Our target was a hydrolase from Bacillales, possibly a single domain of the protein.

Target sequence: MSRSFLVLYGVGGSGPDHWQRWLQQELVKQGEKVYFPDFPDKDQPDKDVWLDYLSSVFEEISQDEEVIVVAHSLACIMWFHYAASHPKRKIQRAILVAPPSPFLEYEPVMTFFPVPENLVDIATVAEKTLFVLSSTDPYCSVEDASQYLDLGIPCVMLPKMGHINVEAGYGPWPWILDVCLNQQVTL

The site combined a helix, a neighbouring strand with its flanking loops, and the C-terminal tail. We began with a 65-residue minibinder.

Starting binder: KEKKRYRLKFSDGAGNVEEVEKEFDDEEELLDFMEEKPKEFFKKYGLSSDFFDSNFFIISFLRLR

Here is the predicted structure of the unmutated complex.
Amino acid sequence: MSRSFLVLYGVGGSGPDHWQRWLQQELVKQGEKVYFPDFPDKDQPDKDVWLDYLSSVFEEISQDEEVIVVAHSLACIMWFHYAASHPKRKIQRAILVAPPSPFLEYEPVMTFFPVPENLVDIATVAEKTLFVLSSTDPYCSVEDASQYLDLGIPCVMLPKMGHINVEAGYGPWPWILDVCLNQQVTL
Amino acid sequence: KEKKRYRLKFSDGAGNVEEVEKEFDDEEELLDFMEEKPKEFFKKYGLSSDFFDSNFFIISFLRLR
Repeated sequence: MSRSFLVLYGVGGSGPDHWQRWLQQELVKQGEKVYFPDFPDKDQPDKDVWLDYLSSVFEEISQDEEVIVVAHSLACIMWFHYAASHPKRKIQRAILVAPPSPFLEYEPVMTFFPVPENLVDIATVAEKTLFVLSSTDPYCSVEDASQYLDLGIPCVMLPKMGHINVEAGYGPWPWILDVCLNQQVTL
Repeated sequence: KEKKRYRLKFSDGAGNVEEVEKEFDDEEELLDFMEEKPKEFFKKYGLSSDFFDSNFFIISFLRLR
């Protein structure tokens, strides 16, 4: 059984210094297969366009591959909508890093909101789902993050990591590599 | 009134781990617990709250019902 990683960036994409690009390189060094697609119009993303593109990406991934999804920021919201479509494709793991507040008001991404009314599908679209949150995320207060805590999905709240992006200092991030390579969160 | 039950795991990243199953009446009680319990944890193991705020304490959550 082969496995592959599908890395999904948020609004504006992930540039060369972003932890997701670093992760892609490290996974490839480990002999892992990595898909890191470029989504259309990343500075002005549209929900339906991104969901259609995600579906086309999954069509290119063999059904024999066990997929591990690693989403950052807006891609987590896209994932919520993908899960709500009840896809037939089995996903081994979904690692959802720094999801913005479900109540976010940010004009370039507003087609992704509201989030799906019933988020329980996130728990069933993948065999294992993990939220990775930051206590100081400017796009999701701890209060708003409580919406994710009630889903029956494991959450890890990491202290003072901002939005877990380049501005917050997250290029190389050995912790996330360990999470990806192991089937358990090492605390 | 329906309570929500969680299994919470607190770790300093240095081998000290505590696991708690606790019921909460509402979201406010949960958030208060998340803020206060780590301070008690670090005090127990001789670390200051300043050390917690400097970013290695990990709170892991699993809702049980």

Every structure and outcome you will meet here was predicted by computer, and none was measured in an assay.

The binder's third strand initially paired with target C155 and M157, its first helix lay against V142, E143 and S146, and its first strand reached D150 and L187. Each step changed the best binder so far, which I'll call the working design.

## Step 1: N55D

We tried N55D, and predicted binding held about steady. In a binder loop, N55 had only brushed target P159 and K160. Aspartate formed a salt bridge with K160, but exposed charge pairs compete with water and may gain little. We kept asparagine.

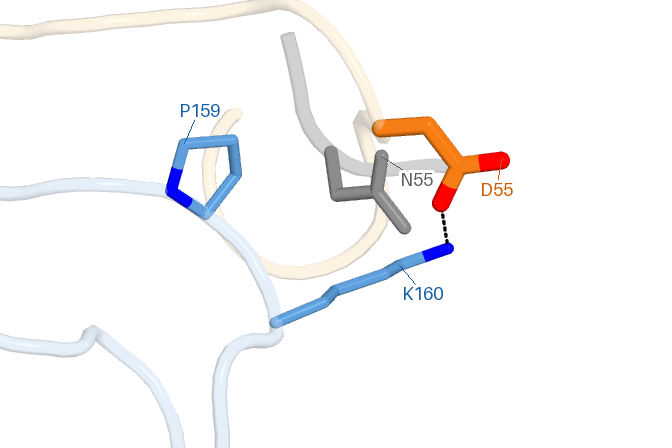
N55D near target P159 and K160, with the old side chain gray, the new one orange and target residues blue. Each close-up shows one of several predicted models, with close polar atoms joined by dashes; only those that persist from model to model count as bonds in the text.

## Step 2: M34K

The predicted effect of M34K was weaker binding. M34, on the binder's first helix, had grazed target V142 and M157, and the variant could not be placed reliably. A charge was probably unwelcome beside those greasy residues, and methionine stayed.

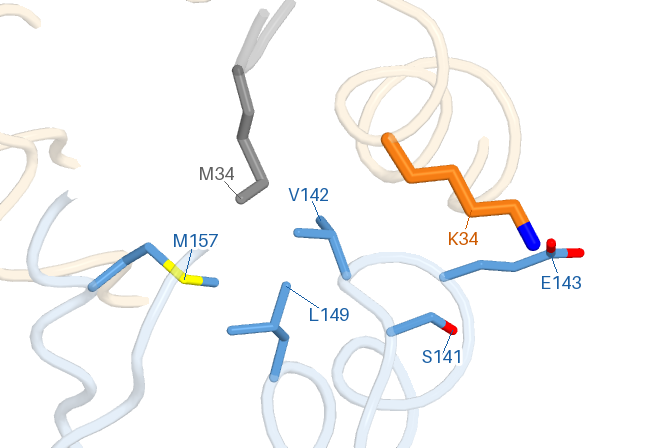
M34K laid onto the earlier pose, with target V142, E143, L149 and M157.

## Step 3: L31F

With L31F, predicted recognition of the target improved. On that same helix, leucine had rested against target V142 and E143, whereas phenylalanine reached V142, L149 and M157. The larger ring plausibly filled this hydrophobic patch better.

Elsewhere, binder R7 met target L187 and I58 met W175. Against that, the hydrogen bonds from binder Y6 to D150 and E27 to S146 disappeared, and E27 sat near the like-charged D150. F31 entered the working design.

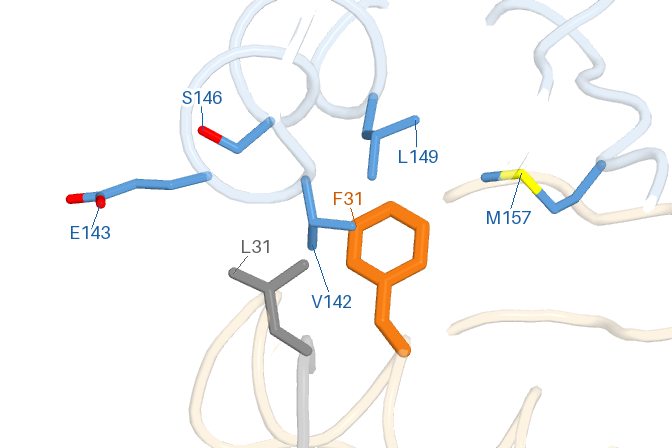
L31F with target V142, E143, S146, L149 and M157.

## Step 4: S54G+L62V

S54G+L62V came out as affinity-enhancing in the prediction. Serine had hardly reached target P159, but glycine made a backbone hydrogen bond with it, perhaps because its flexibility let the loop turn. On the third strand, valine kept leucine's contacts with target G152, P154 and L187 while losing I153. Binder D53 also lost a salt bridge to K160. We carried both changes forward, unable to divide the credit.

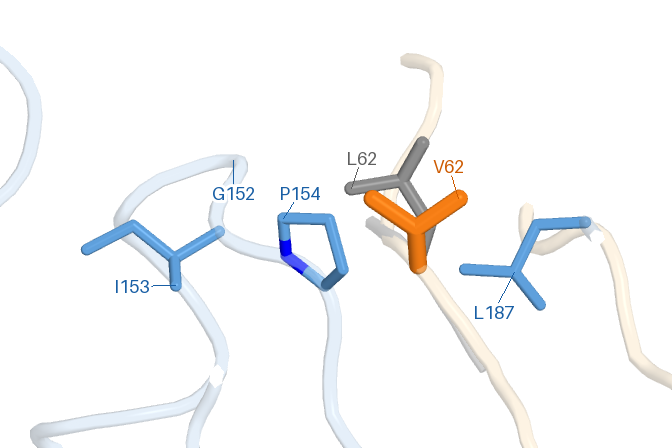
L62V with target G152, I153, P154 and L187.

## Step 5: D53W+I59Y

The prediction flagged D53W+I59Y as probably binding far more loosely than the working design. Binder D53 had skimmed target P159, while I59 had hydrogen-bonded to M157, backbone to backbone. Afterwards, no trustworthy pose emerged. Either bulky ring might have disturbed the fit, and we kept neither.

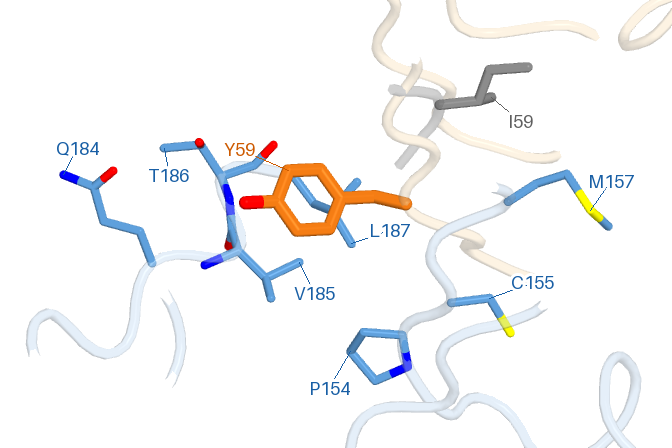
I59Y laid onto the earlier pose, with target C155, M157 and L187 among the neighbours.

## Step 6: F31G

We tried F31G, and modelled binding dropped sharply. The ring had covered target V142, L149 and M157, and without it the binder's position became uncertain. Glycine offers no side chain and tends to destabilize helices. Together with step 3, this suggested that the patch rewarded hydrophobic bulk, so F31 remained.

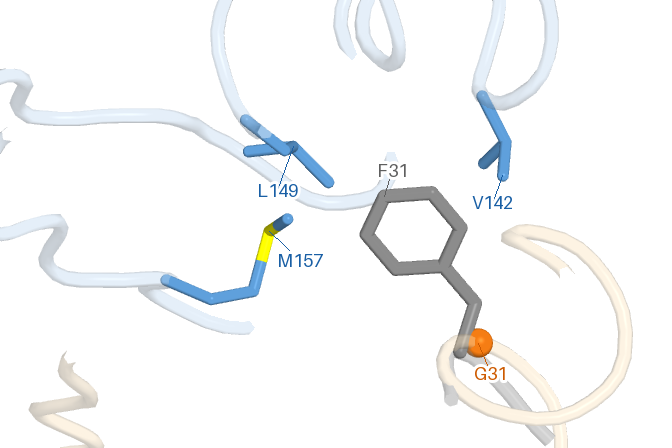
F31G laid onto the earlier pose, with target V142, L149 and M157.

## Step 7: F52I+N55L

The expected effect of F52I+N55L was much weaker binding. In the binder's loop, F52 had lightly touched target P159 and K160, and N55 had just reached Y170. Neither replacement kept a steady contact, and binder R7 lost L187. Such light contacts hardly explained the size of the drop; perhaps the loop's shape had shifted. We discarded the pair.

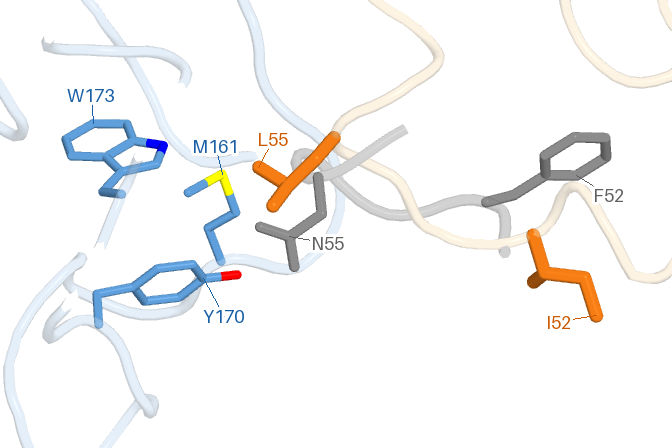
F52I+N55L with target M161, Y170 and W173.

## Step 8: L30M

In the L30M variant, computed recognition was far poorer. Both side chains, on the first helix, merely grazed target L149. Elsewhere, binder F31 lost M157, and R7 and V62 lost L187, while K9 and S11 picked up L187 and Y6 regained its hydrogen bond to D150. The binder may have settled differently, though this mixed exchange gave no clear explanation. We kept leucine.

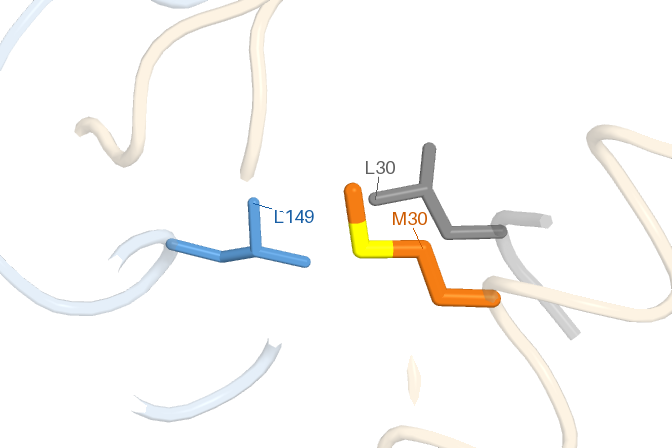
L30M beside target L149.

## Step 9: F57M+I59L

The prediction classed F57M+I59L as strongly affinity-reducing. Binder F57 had lain at the edge of target P159, and I59 had paired with M157. The variant had no dependable pose. Leucine favors strands less than the beta-branched isoleucine does, which might have mattered, but losing the ring at 57 could also have been responsible. Both were set aside.

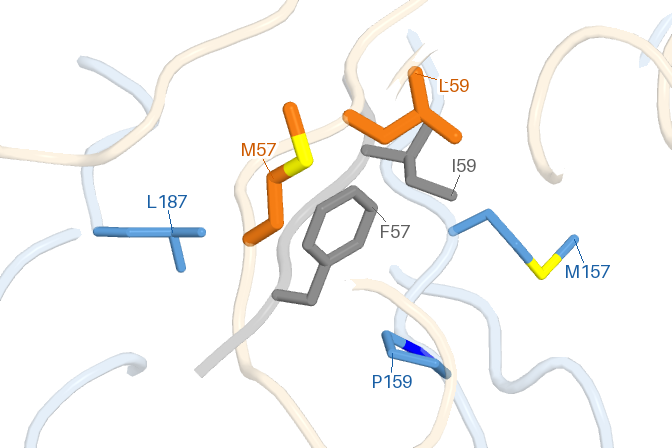
F57M+I59L with target M157, P159 and L187.

## Step 10: G54R

G54R was flagged in the prediction as probably a looser binder. Glycine's backbone hydrogen bond to target P159 vanished, and arginine found no lasting partner. Binder D53 recovered its salt bridge to K160, evidently without compensating. This supported the idea that the loop benefited from glycine's backbone freedom, and G54 stayed.

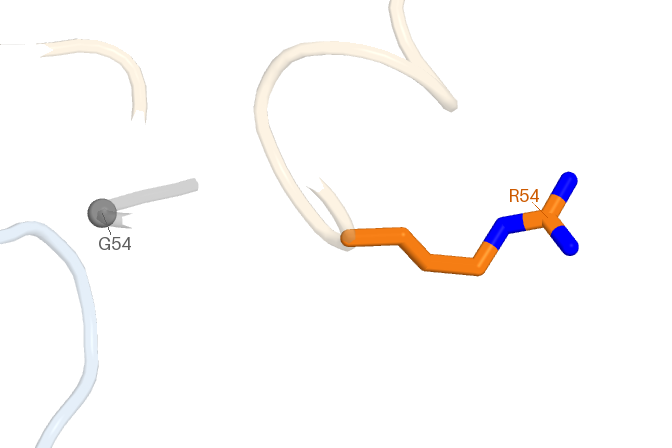
G54R, with the old binder laid onto the new pose and no target residue close enough to draw.

## Step 11: Y6V

We tried Y6V, and predicted binding fell steeply. On the first strand, tyrosine had made only glancing contact with target L149 and D150, yet the valine variant could not be docked with confidence. The contacts did not account for this; the ring may have supported the binder's own fold. We retained it.

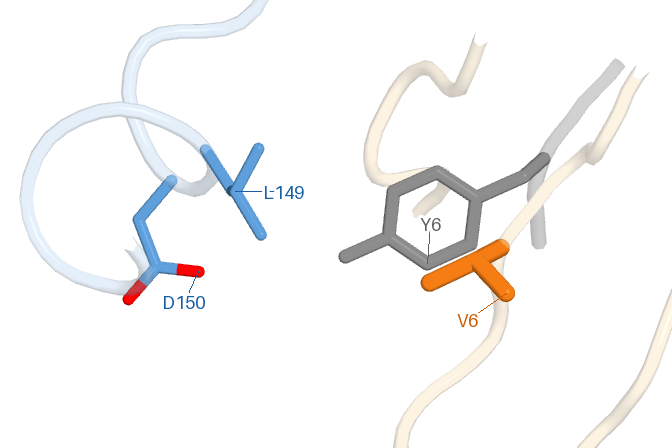
Y6V with target L149 and D150.

## Step 12: K4L+F61Q

The computed effect of K4L+F61Q was far weaker binding. Binder K4 had formed a salt bridge with target D150. F61 had nestled against L149, C155 and M157 while pairing with the backbone of C155. No convincing pose survived. Losing the charge, putting a polar amide on a hydrophobic patch, or both could explain that, and neither change was kept.

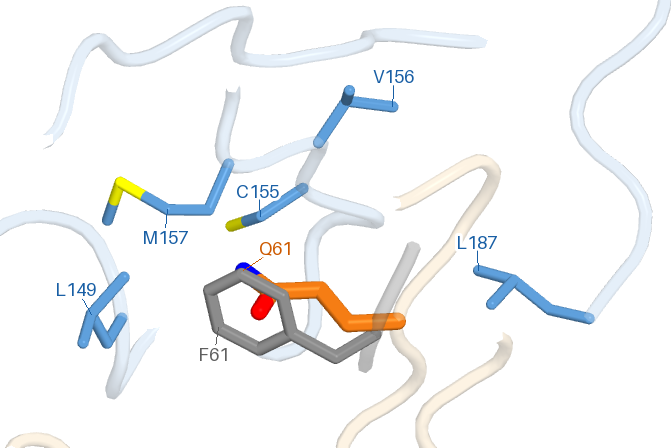
F61Q laid onto the earlier pose, with target L149, C155, V156, M157 and L187.

## Step 13: M34G+D53W

With M34G+D53W, modelled recognition was much poorer. Binder M34 had by now settled against target M157, which glycine scarcely reached. Tryptophan lost aspartate's faint contact with P159 and found no stable replacement. Binder E35 gained a hydrogen bond to S135, while R7 lost L187.

As in step 2, removing methionine may have cost hydrophobic contact, but D53W was also part of the unfavorable pair in step 5. We kept neither.

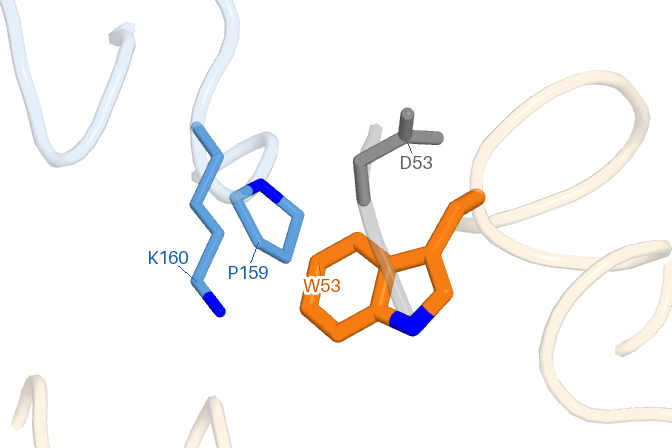
D53W with target P159 and K160.

## Step 14: S60A

S60A was predicted to enhance affinity. On the third strand, serine and alanine both lay against target L187, and binder R7 gained a hydrogen bond to that residue's backbone. A methyl group probably suited the leucine better than a hydroxyl did. A60 joined the working design.

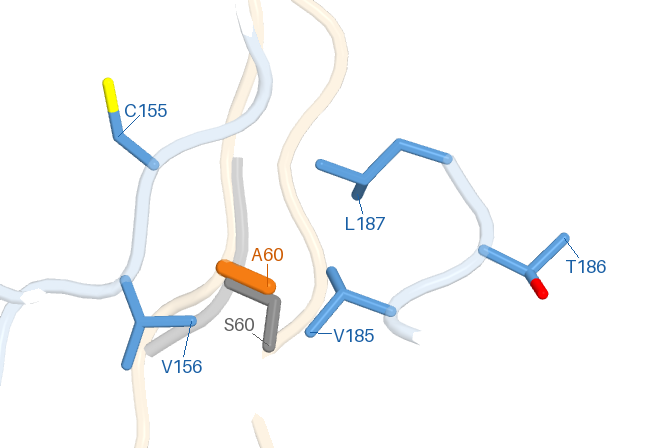
S60A with target C155, V156, V185, T186 and L187.

## Step 15: I58K

The prediction flagged I58K as probably tighter than the working design. Isoleucine, also on the third strand, had contacted target L158 and W175. Lysine kept these and added V156. Its long hydrocarbon stem could plausibly lie along that surface while leaving the charge in water. We kept K58.

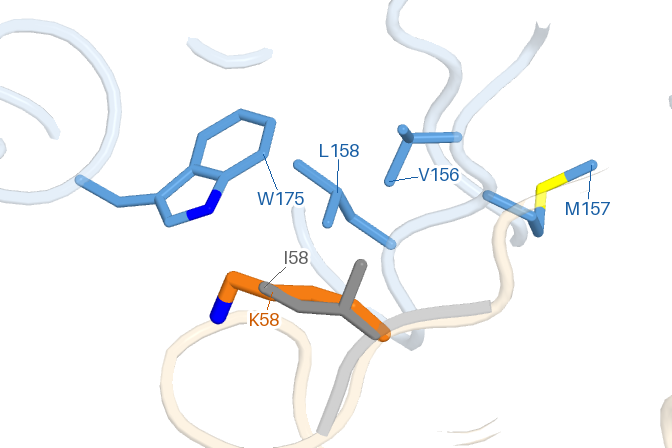
I58K with target V156, M157, L158 and W175.

## What the target asked for

The best design overall carried L31F+S54G+I58K+S60A+L62V. It was predicted to bind far better than the start, with a confidently modelled interface.

Final binder: KEKKRYRLKFSDGAGNVEEVEKEFDDEEELFDFMEEKPKEFFKKYGLSSDFFDGNFFKIAFVRLR

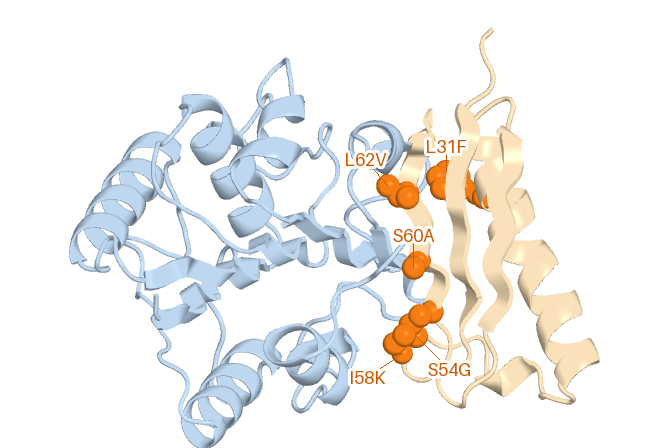
The whole final complex, with the target pale blue, the binder pale orange and side chains that differ from the start as orange spheres.

So what should you take away? The predictions favored a binder strand paired with the target's, through I59 to M157 and F61 to C155, with aromatic F31 and F61 covering the patch of target V142, L149 and C155. They favored small, nonpolar A60 beside target L187, and a long K58 across V156, L158 and W175.

Around that core, the preferred design had flexible G54 bonded to target P159, compact V62 against P154, and positive K4 and R63 facing D150, although the valine and those charges were never tested alone.

The predictions argued against glycine at binder position 31, lysine at 34 and arginine at 54, and an added salt bridge to target K160 brought no clear gain. They also urged caution with Y6, L30 and the loop aromatics F52 and F57: these touched the target only lightly, yet every variant that replaced one was expected to bind far more weakly.